Designing a minibinder against UbiK

The target is ubiquinone biosynthesis accessory factor UbiK, from Gammaproteobacteria.

Target sequence: MINDNLLRNLGDQLGRFISDAGAREDMQKSLNTIVQTAFARLDLVTREQFDAQLETLERTRAQLAELEAEVGRLQQQLAELERATE

Starting binder: SLLKRVADTIDRARRLKEKLPGSEIVDAMLITGAKFFKKTVELITKEESLLFPGTKKVRELTELLKEAQALSPQELYETGKYIEIFERFEAIMN

Backbone model:
């Protein structure tokens, strides 16, 4: 996830480099490297966080499925019990 | 909704406990139903957190989950707090 502070910092760096007439080509290479490094690092961290959350979610779904099955068995027993008390 | 069905099941078991105090089946249903209720809130909160991180809805669901987790399954059904938690859950999800 790209936050506004990262984009603002890149804009500030661009402004400083643009005012230096002798550094335009070097600025372009440096800016591209900074942007690509930021996105690659952000993309890697975001993917790892996403995969970890998905794994935890799947474990929670499995636990819920087991509870649902137990409730279903108890609902059948409860329905039999209710009929017996009528 | 799944959470509503679980809450209704707990309601039904609570009423039946009044007729059949000491029933192991009714007691098991109350405990398991309360566990199911808590796990359902947990699952939905995790799903919303994965899909829509950083939203107000996720922050509100996270606080509601903390409240649900602070209660044991027995406390949840005996106090009737699952009813209040369910109503707040629906308000957040609308």
């Amino acid at each position: 996830m790209i936050n506004d502070n990262l984009l603002r910092n890149l804009g500030d760096q661009l402004g400083r480099f643009i005012s230096d007439a002798g550094a335009r080509e070097d600025m372009q290479k440096s800016l591209n490297t900074i942007v690509q490094t930021a996105f690659a690092r952000l993309d890697l961290v975001t993917r790892e966080q996403f995969d970890a959350q998905l794994e935890t979610l799947e474990r929670t779904r499995a636990q819920l499925a087991e509870l649902e099955a137990e409730v279903g068995r108890l609902q059948q027993q409860l329905a039999e019990l209710e009929r017996a008390t009528e | 909704s799944l959470l509503k069905r679980v809450a209704d099941t707990i309601d039904r078991a609570r009423r039946l406990k009044e007729k059949l105090p000491g029933s192991e089946i009714v007691d098991a249903m109350l405990i398991t139903g309360a566990k199911f209720f808590k796990k359902t809130v947990e699952l939905i909160t995790k799903e919303e957190s994965l899909l829509f991180p950083g939203t107000k809805k996720v922050r509100e669901l996270t606080e509601l989950l903390k409240e649900a987790q602070a209660l044991s399954p027995q406390e949840l059904y005996e106090t009737g707090k699952y009813i209040e938690i369910f109503e707040r859950f629906e308000a957040i999800m609308n």

Every structure and binding outcome here is computed rather than measured.

1. Q: Is the R12L+L16D+K39N mutant predicted to bind less well than the baseline (the best design so far, here the starting binder)? A: Yes, far less well. In the baseline's first helix, R12 forms a salt bridge with target E82 and L16 rests on target L78 and E82. In helix 2, K39 lies along target T60, Q63, L64 and L67. The mutant cannot be placed reliably. Removing positive charge and putting aspartate beside a glutamate may both hurt.

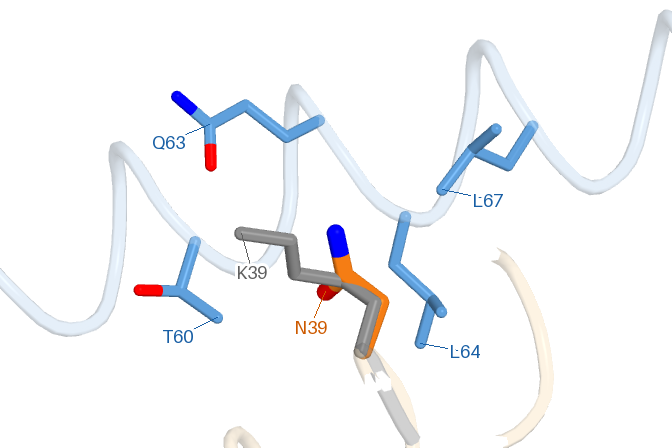
Binder K39N near target T60, Q63, L64 and L67, with the old side chain gray, the new one orange and target residues blue. Throughout, dashed lines are the polar contacts of just the one model drawn; the text goes by what most predictions agree on, which may be fewer bonds.

2. Q: Does L2V+S23G+K39V lose predicted affinity? A: Yes, a great deal, and no dependable pose emerges. Binder L2 in helix 1 and S23 in the loop only graze target L64 and L81, respectively. Valine at 39 cannot repeat lysine's hydrogen bond to target Q63, though the combination prevents blaming it alone.

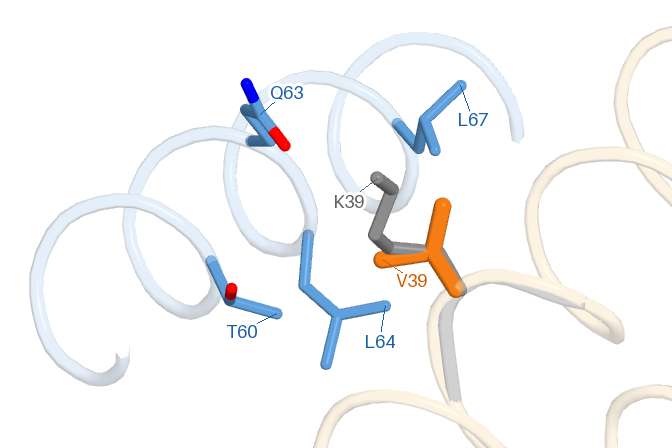
Binder K39V near target T60, Q63, L64 and L67.

3. Q: Is the binder expected to bind better with L43P? A: No, far worse. Binder L43 sits against target L57, T60, R61 and L64, whereas the mutant has no trustworthy placement. Proline lacks a backbone NH and probably distorts helix 2.

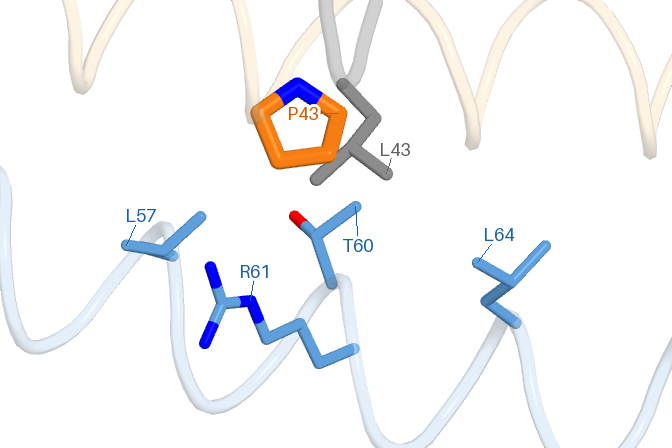
Binder L43P near target L57, T60, R61 and L64.

4. Q: What is the computed verdict on L2E: tighter, looser or the same binding? A: Tighter, and it becomes the baseline. The binder's leucine only brushed target L64, and the glutamate makes no lasting contact. The pose shifts, but these contacts do not explain the gain.

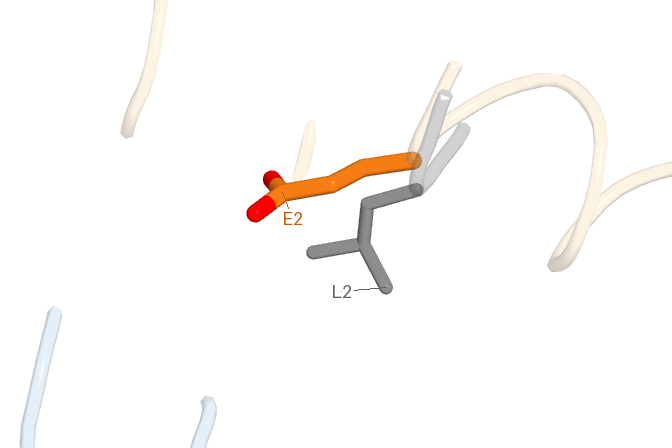
Binder L2E, with no target residue near enough to draw.

5. Q: Is F36A predicted to bind less well than the baseline? A: No, about as well, and the baseline stays. Binder F36 in helix 2 covers target L64, L67, E68 and V71, while alanine just reaches the leucines. Elsewhere, binder L50 gains target L54 and binder M29 loses target Q75. The ring appears dispensable.

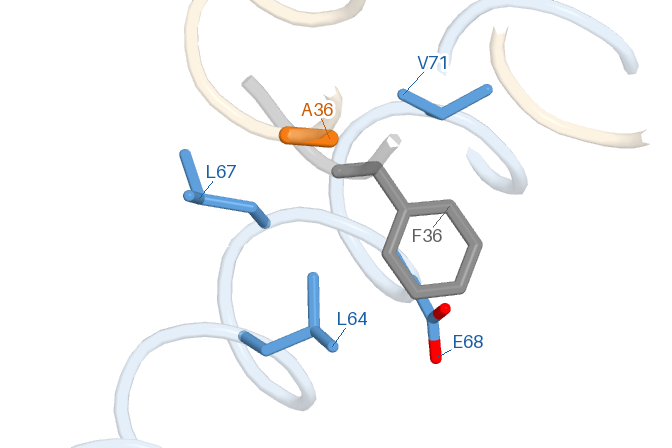
Binder F36A near target L64, L67, E68 and V71.

6. Q: Does M29Y lose affinity in the prediction? A: Yes, it does. Binder M29 in helix 2 nestles among target V71, L74, Q75 and L78. Tyrosine adds a hydrogen bond to target Q75 but gives up V71 as the pose shifts. Flexible methionine may fit this mostly nonpolar patch better than a rigid ring.

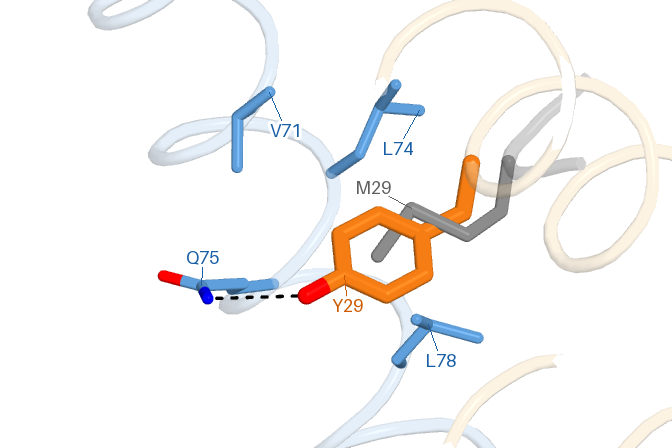
Binder M29Y near target V71, L74, Q75 and L78.

7. Q: Is modelled binding better with M29L+L43V+L50K? A: No, far worse, with no reliable pose. All lie in helix 2, where binder M29 and L43 meet leucine-rich patches and L50 touches target F50. Valine's poor helix propensity or a charge near that aromatic ring could contribute, but their effects cannot be separated.

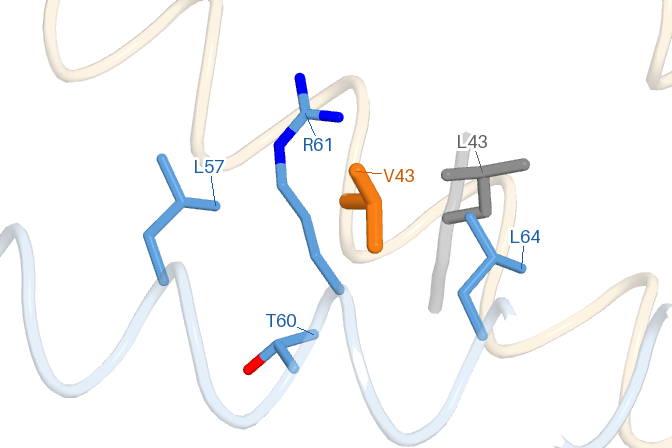
Binder L43V near target L57, T60, R61 and L64.

8. Q: Is predicted binding tighter, looser or the same with L43Y? A: About the same, so it is not carried forward. Tyrosine keeps leucine's contacts with target L57, T60, R61 and L64, and binder L50 picks up target L54. The site seems to accept a larger uncharged side chain without rewarding it.

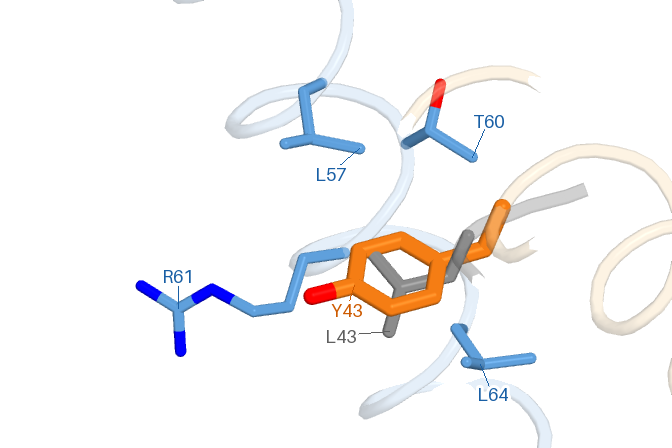
Binder L43Y near target L57, T60, R61 and L64.

9. Q: Is E2L+F36L+E67I expected to bind less well than the baseline? A: No, it binds better and becomes the baseline. The pose shifts, and the restored binder L2 now meets target L67, E68 and V71. Binder R5 gains a salt bridge to target E68 and joins V6 against target V71. Binder L36 rests on target E70 and V71, leaving the L64 and L67 that phenylalanine covered, while position 67 in helix 3 stays off the interface. Binder L16, I25 and A28 give up target L78, Q77 and L74, respectively. Fuller engagement of helix 1 may explain the gain, but no single substitution earns the credit.

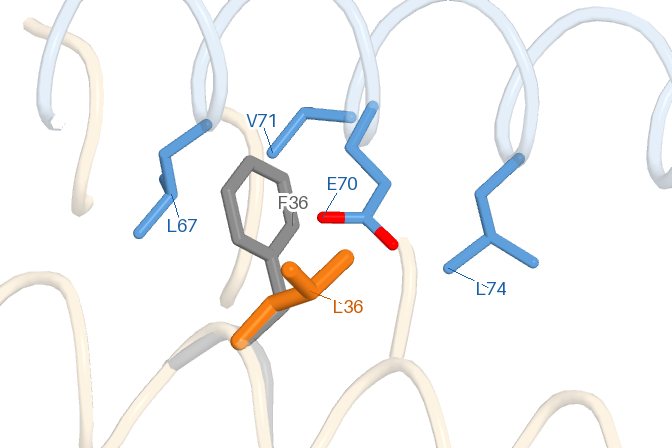
Binder F36L near target L67, E70, V71 and L74.

10. Q: Does R12E+L20F+L50V lose computed affinity? A: Yes, heavily, and the pose is different. Binder R12 lay on target L78 and paired with E82, but glutamate holds neither, plausibly through charge repulsion. In the loop, binder F20 adds target L81 to the existing T85 contact. Binder V50 leaves target T56 and L57 and merely skims F50 and Q53.

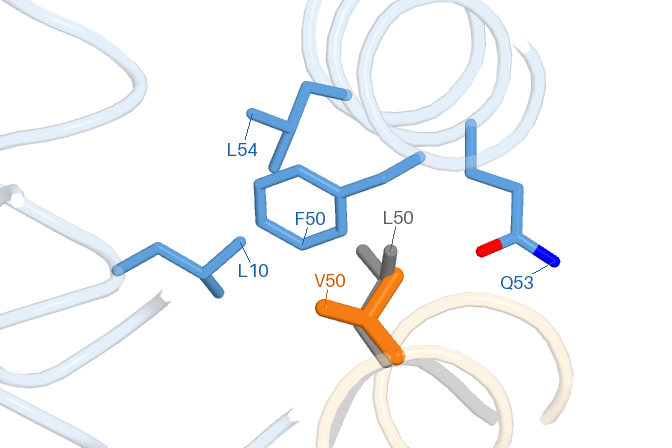
Binder L50V near target L10, F50, Q53 and L54.

11. Q: Is binding predicted to improve with L43R? A: No, it is far worse. Binder L43 now lies against target Q63 and L64. Arginine keeps L64 but brings its positive charge close to target R61, a likely source of repulsion. The pose shifts, and although binder L16, L20 and I25 gain contacts, L2 loses target L67, E68 and V71.

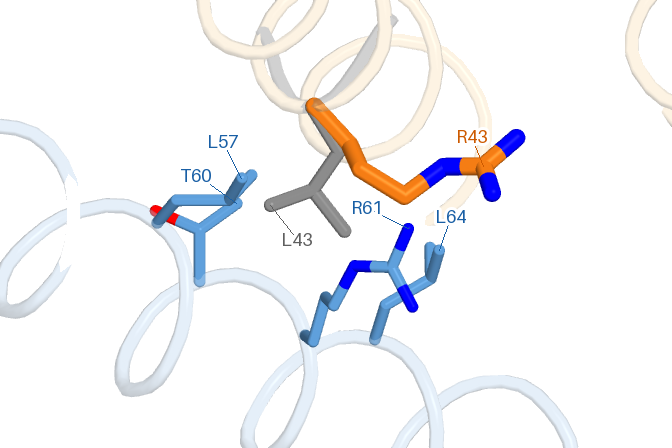
Binder L43R near target L57, T60, R61 and L64.

12. Q: What is the modelled verdict on A13K+L16Y+L50F: tighter, looser or the same? A: Much looser, with no credible placement. In the baseline, binder A13 in helix 1 grazes target L78, L16 fits against target L81, E82 and T85, and L50 meets target T56 and L57. Every substitution adds bulk, so crowding is a possible cause.

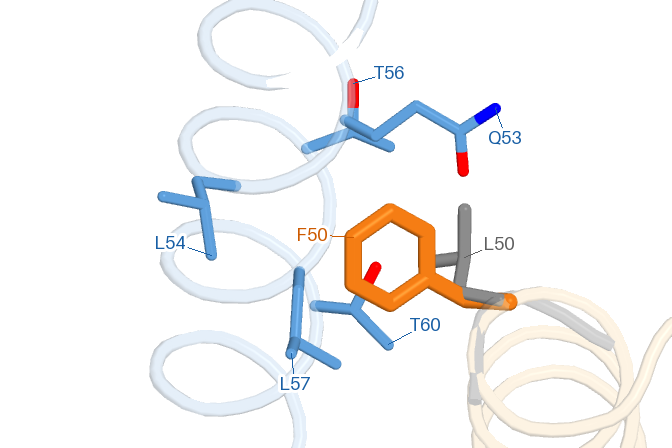
Binder L50F near target Q53, L54, T56, L57 and T60.

13. Q: Is R5H+M29W+G33W predicted to bind less well than the baseline? A: Yes, far less well. Histidine loses binder R5's salt bridge to target E68 and hydrogen bond to Q75. Binder W29 keeps target L74 and L78 but trades Q77 and L81 for Q75. In helix 2, G33 skimmed target L74, and W33 only skims V71. The binder sits differently, perhaps displaced by the large rings.

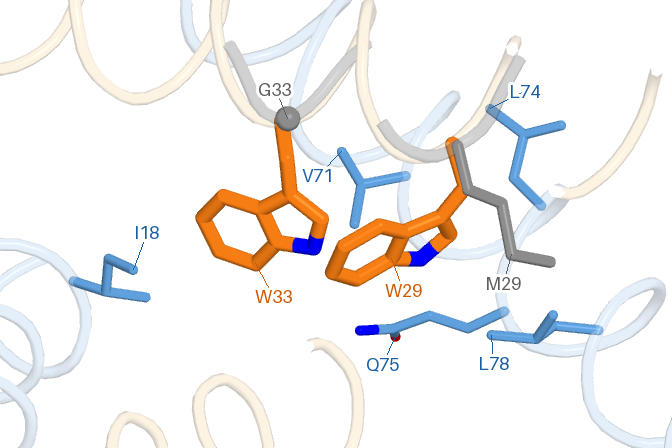
Binder M29W+G33W near target V71, L74, Q75 and L78.

14. Q: Does L20A lose predicted affinity? A: Yes, a large amount. Binder L20 reaches from the loop to target T85, and alanine makes no lasting contact. That loss seems small for such a drop, so leucine may also help shape the loop.

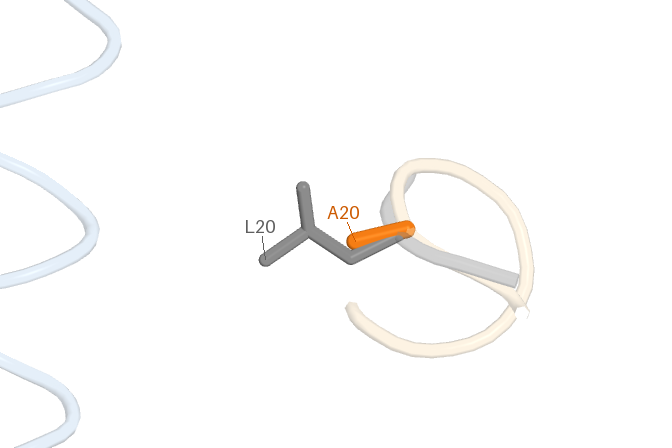
Binder L20A, with no target residue near enough to draw.

15. Q: Is the binder expected to bind better with G33M? A: No, worse. The binder's glycine lightly touched target L74, whereas methionine meets target V71 in a different pose. The absence of a side chain here may let the helices approach closely.

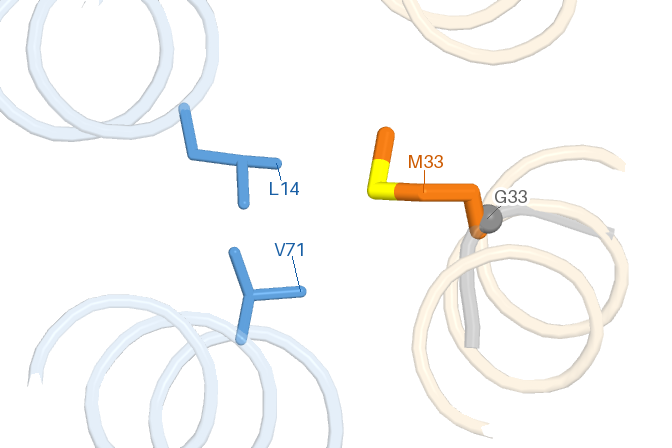
Binder G33M near target L14 and V71.

16. Q: Is computed binding tighter, looser or the same with R5E+R12K+L16V? A: Much looser, with a shifted pose. Binder E5 loses arginine's hold on target E68, V71 and Q75. Binder K12 stays positive but only brushes target E82, and V16 retains just faint contact with target L78 and E82. Charge reversal and shorter reach probably weaken helix 1's grip together.

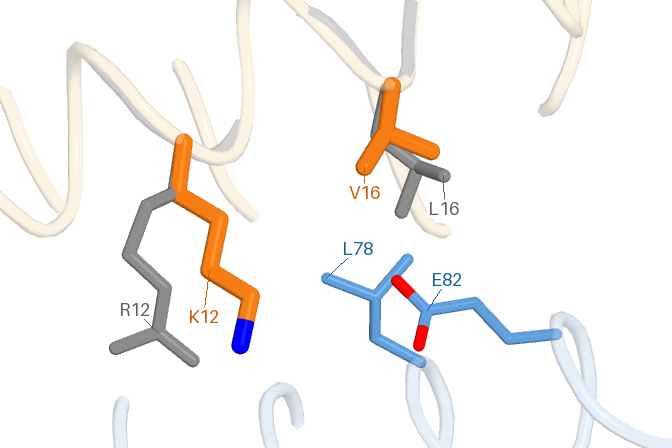
Binder R12K+L16V near target L78 and E82.

17. Q: Is L2V predicted to bind less well than the baseline? A: Yes, far less well. Binder L2 lies on target L67, E68 and V71, but the shorter valine has no stable contact and the pose changes. Leucine's reach seems to matter in this arrangement, although it was expendable in the starting one, where it hardly met the target.

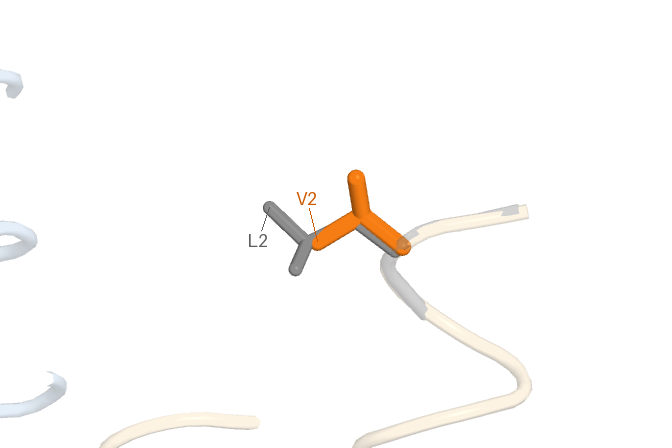
Binder L2V, with no target residue near enough to draw.

18. Q: Does I25T lose modelled affinity? A: No, it gains affinity and becomes the baseline. Early in helix 2, binder I25 only grazed target L81, and threonine lightly touches Q77 and L81. Binder A13 now settles against target L78. A smaller, more polar residue may allow closer seating at this edge, though the contacts only partly explain the gain.

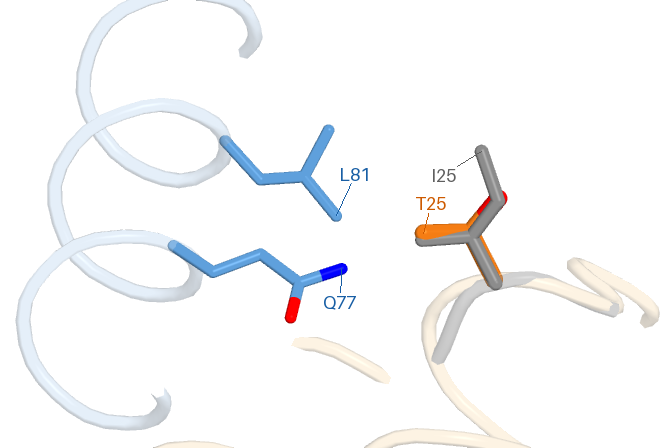
Binder I25T near target Q77 and L81.

The best design overall carries I25T+F36L+E67I relative to the start, with position 2 back to leucine. It is predicted to bind far better than the starting binder, and its interface is modelled with confidence.

Final binder: SLLKRVADTIDRARRLKEKLPGSETVDAMLITGAKLFKKTVELITKEESLLFPGTKKVRELTELLKIAQALSPQELYETGKYIEIFERFEAIMN

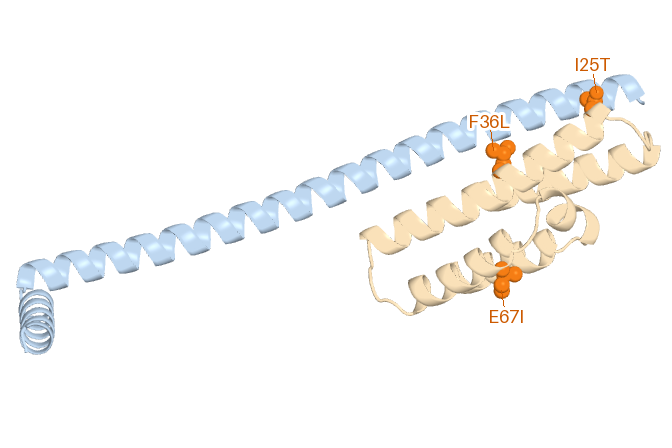
The final complex, with the target pale blue, the binder pale orange and side chains that differ from the start as orange spheres.

For this target, the predictions favor a pair of binder helices along the leucine-rich helical face running from target T56 to T85. Helix 1 does best with leucine at 2 against target L67 and V71, and leucine at 16 against target L81. Its arginines at 5 and 12 pair with target E68 and E82, though they were only changed in combinations. The loop needs leucine's bulk at 20, near target T85.

In helix 2, the predictions favor threonine at 25, flexible methionine at 29 among target L74, L78 and L81, and glycine at 33. Leucine serves at 36 and 50, and position 43 suits leucine or, in the earlier pose, tyrosine. Binder K39 lies on target L67, and binder E47 pairs with target R61. The models argue against proline in this helix, positive charge beside target R61, acidic residues facing the target's glutamates, added bulk at 29 or 33, and shortening the leucines at 2 or 20.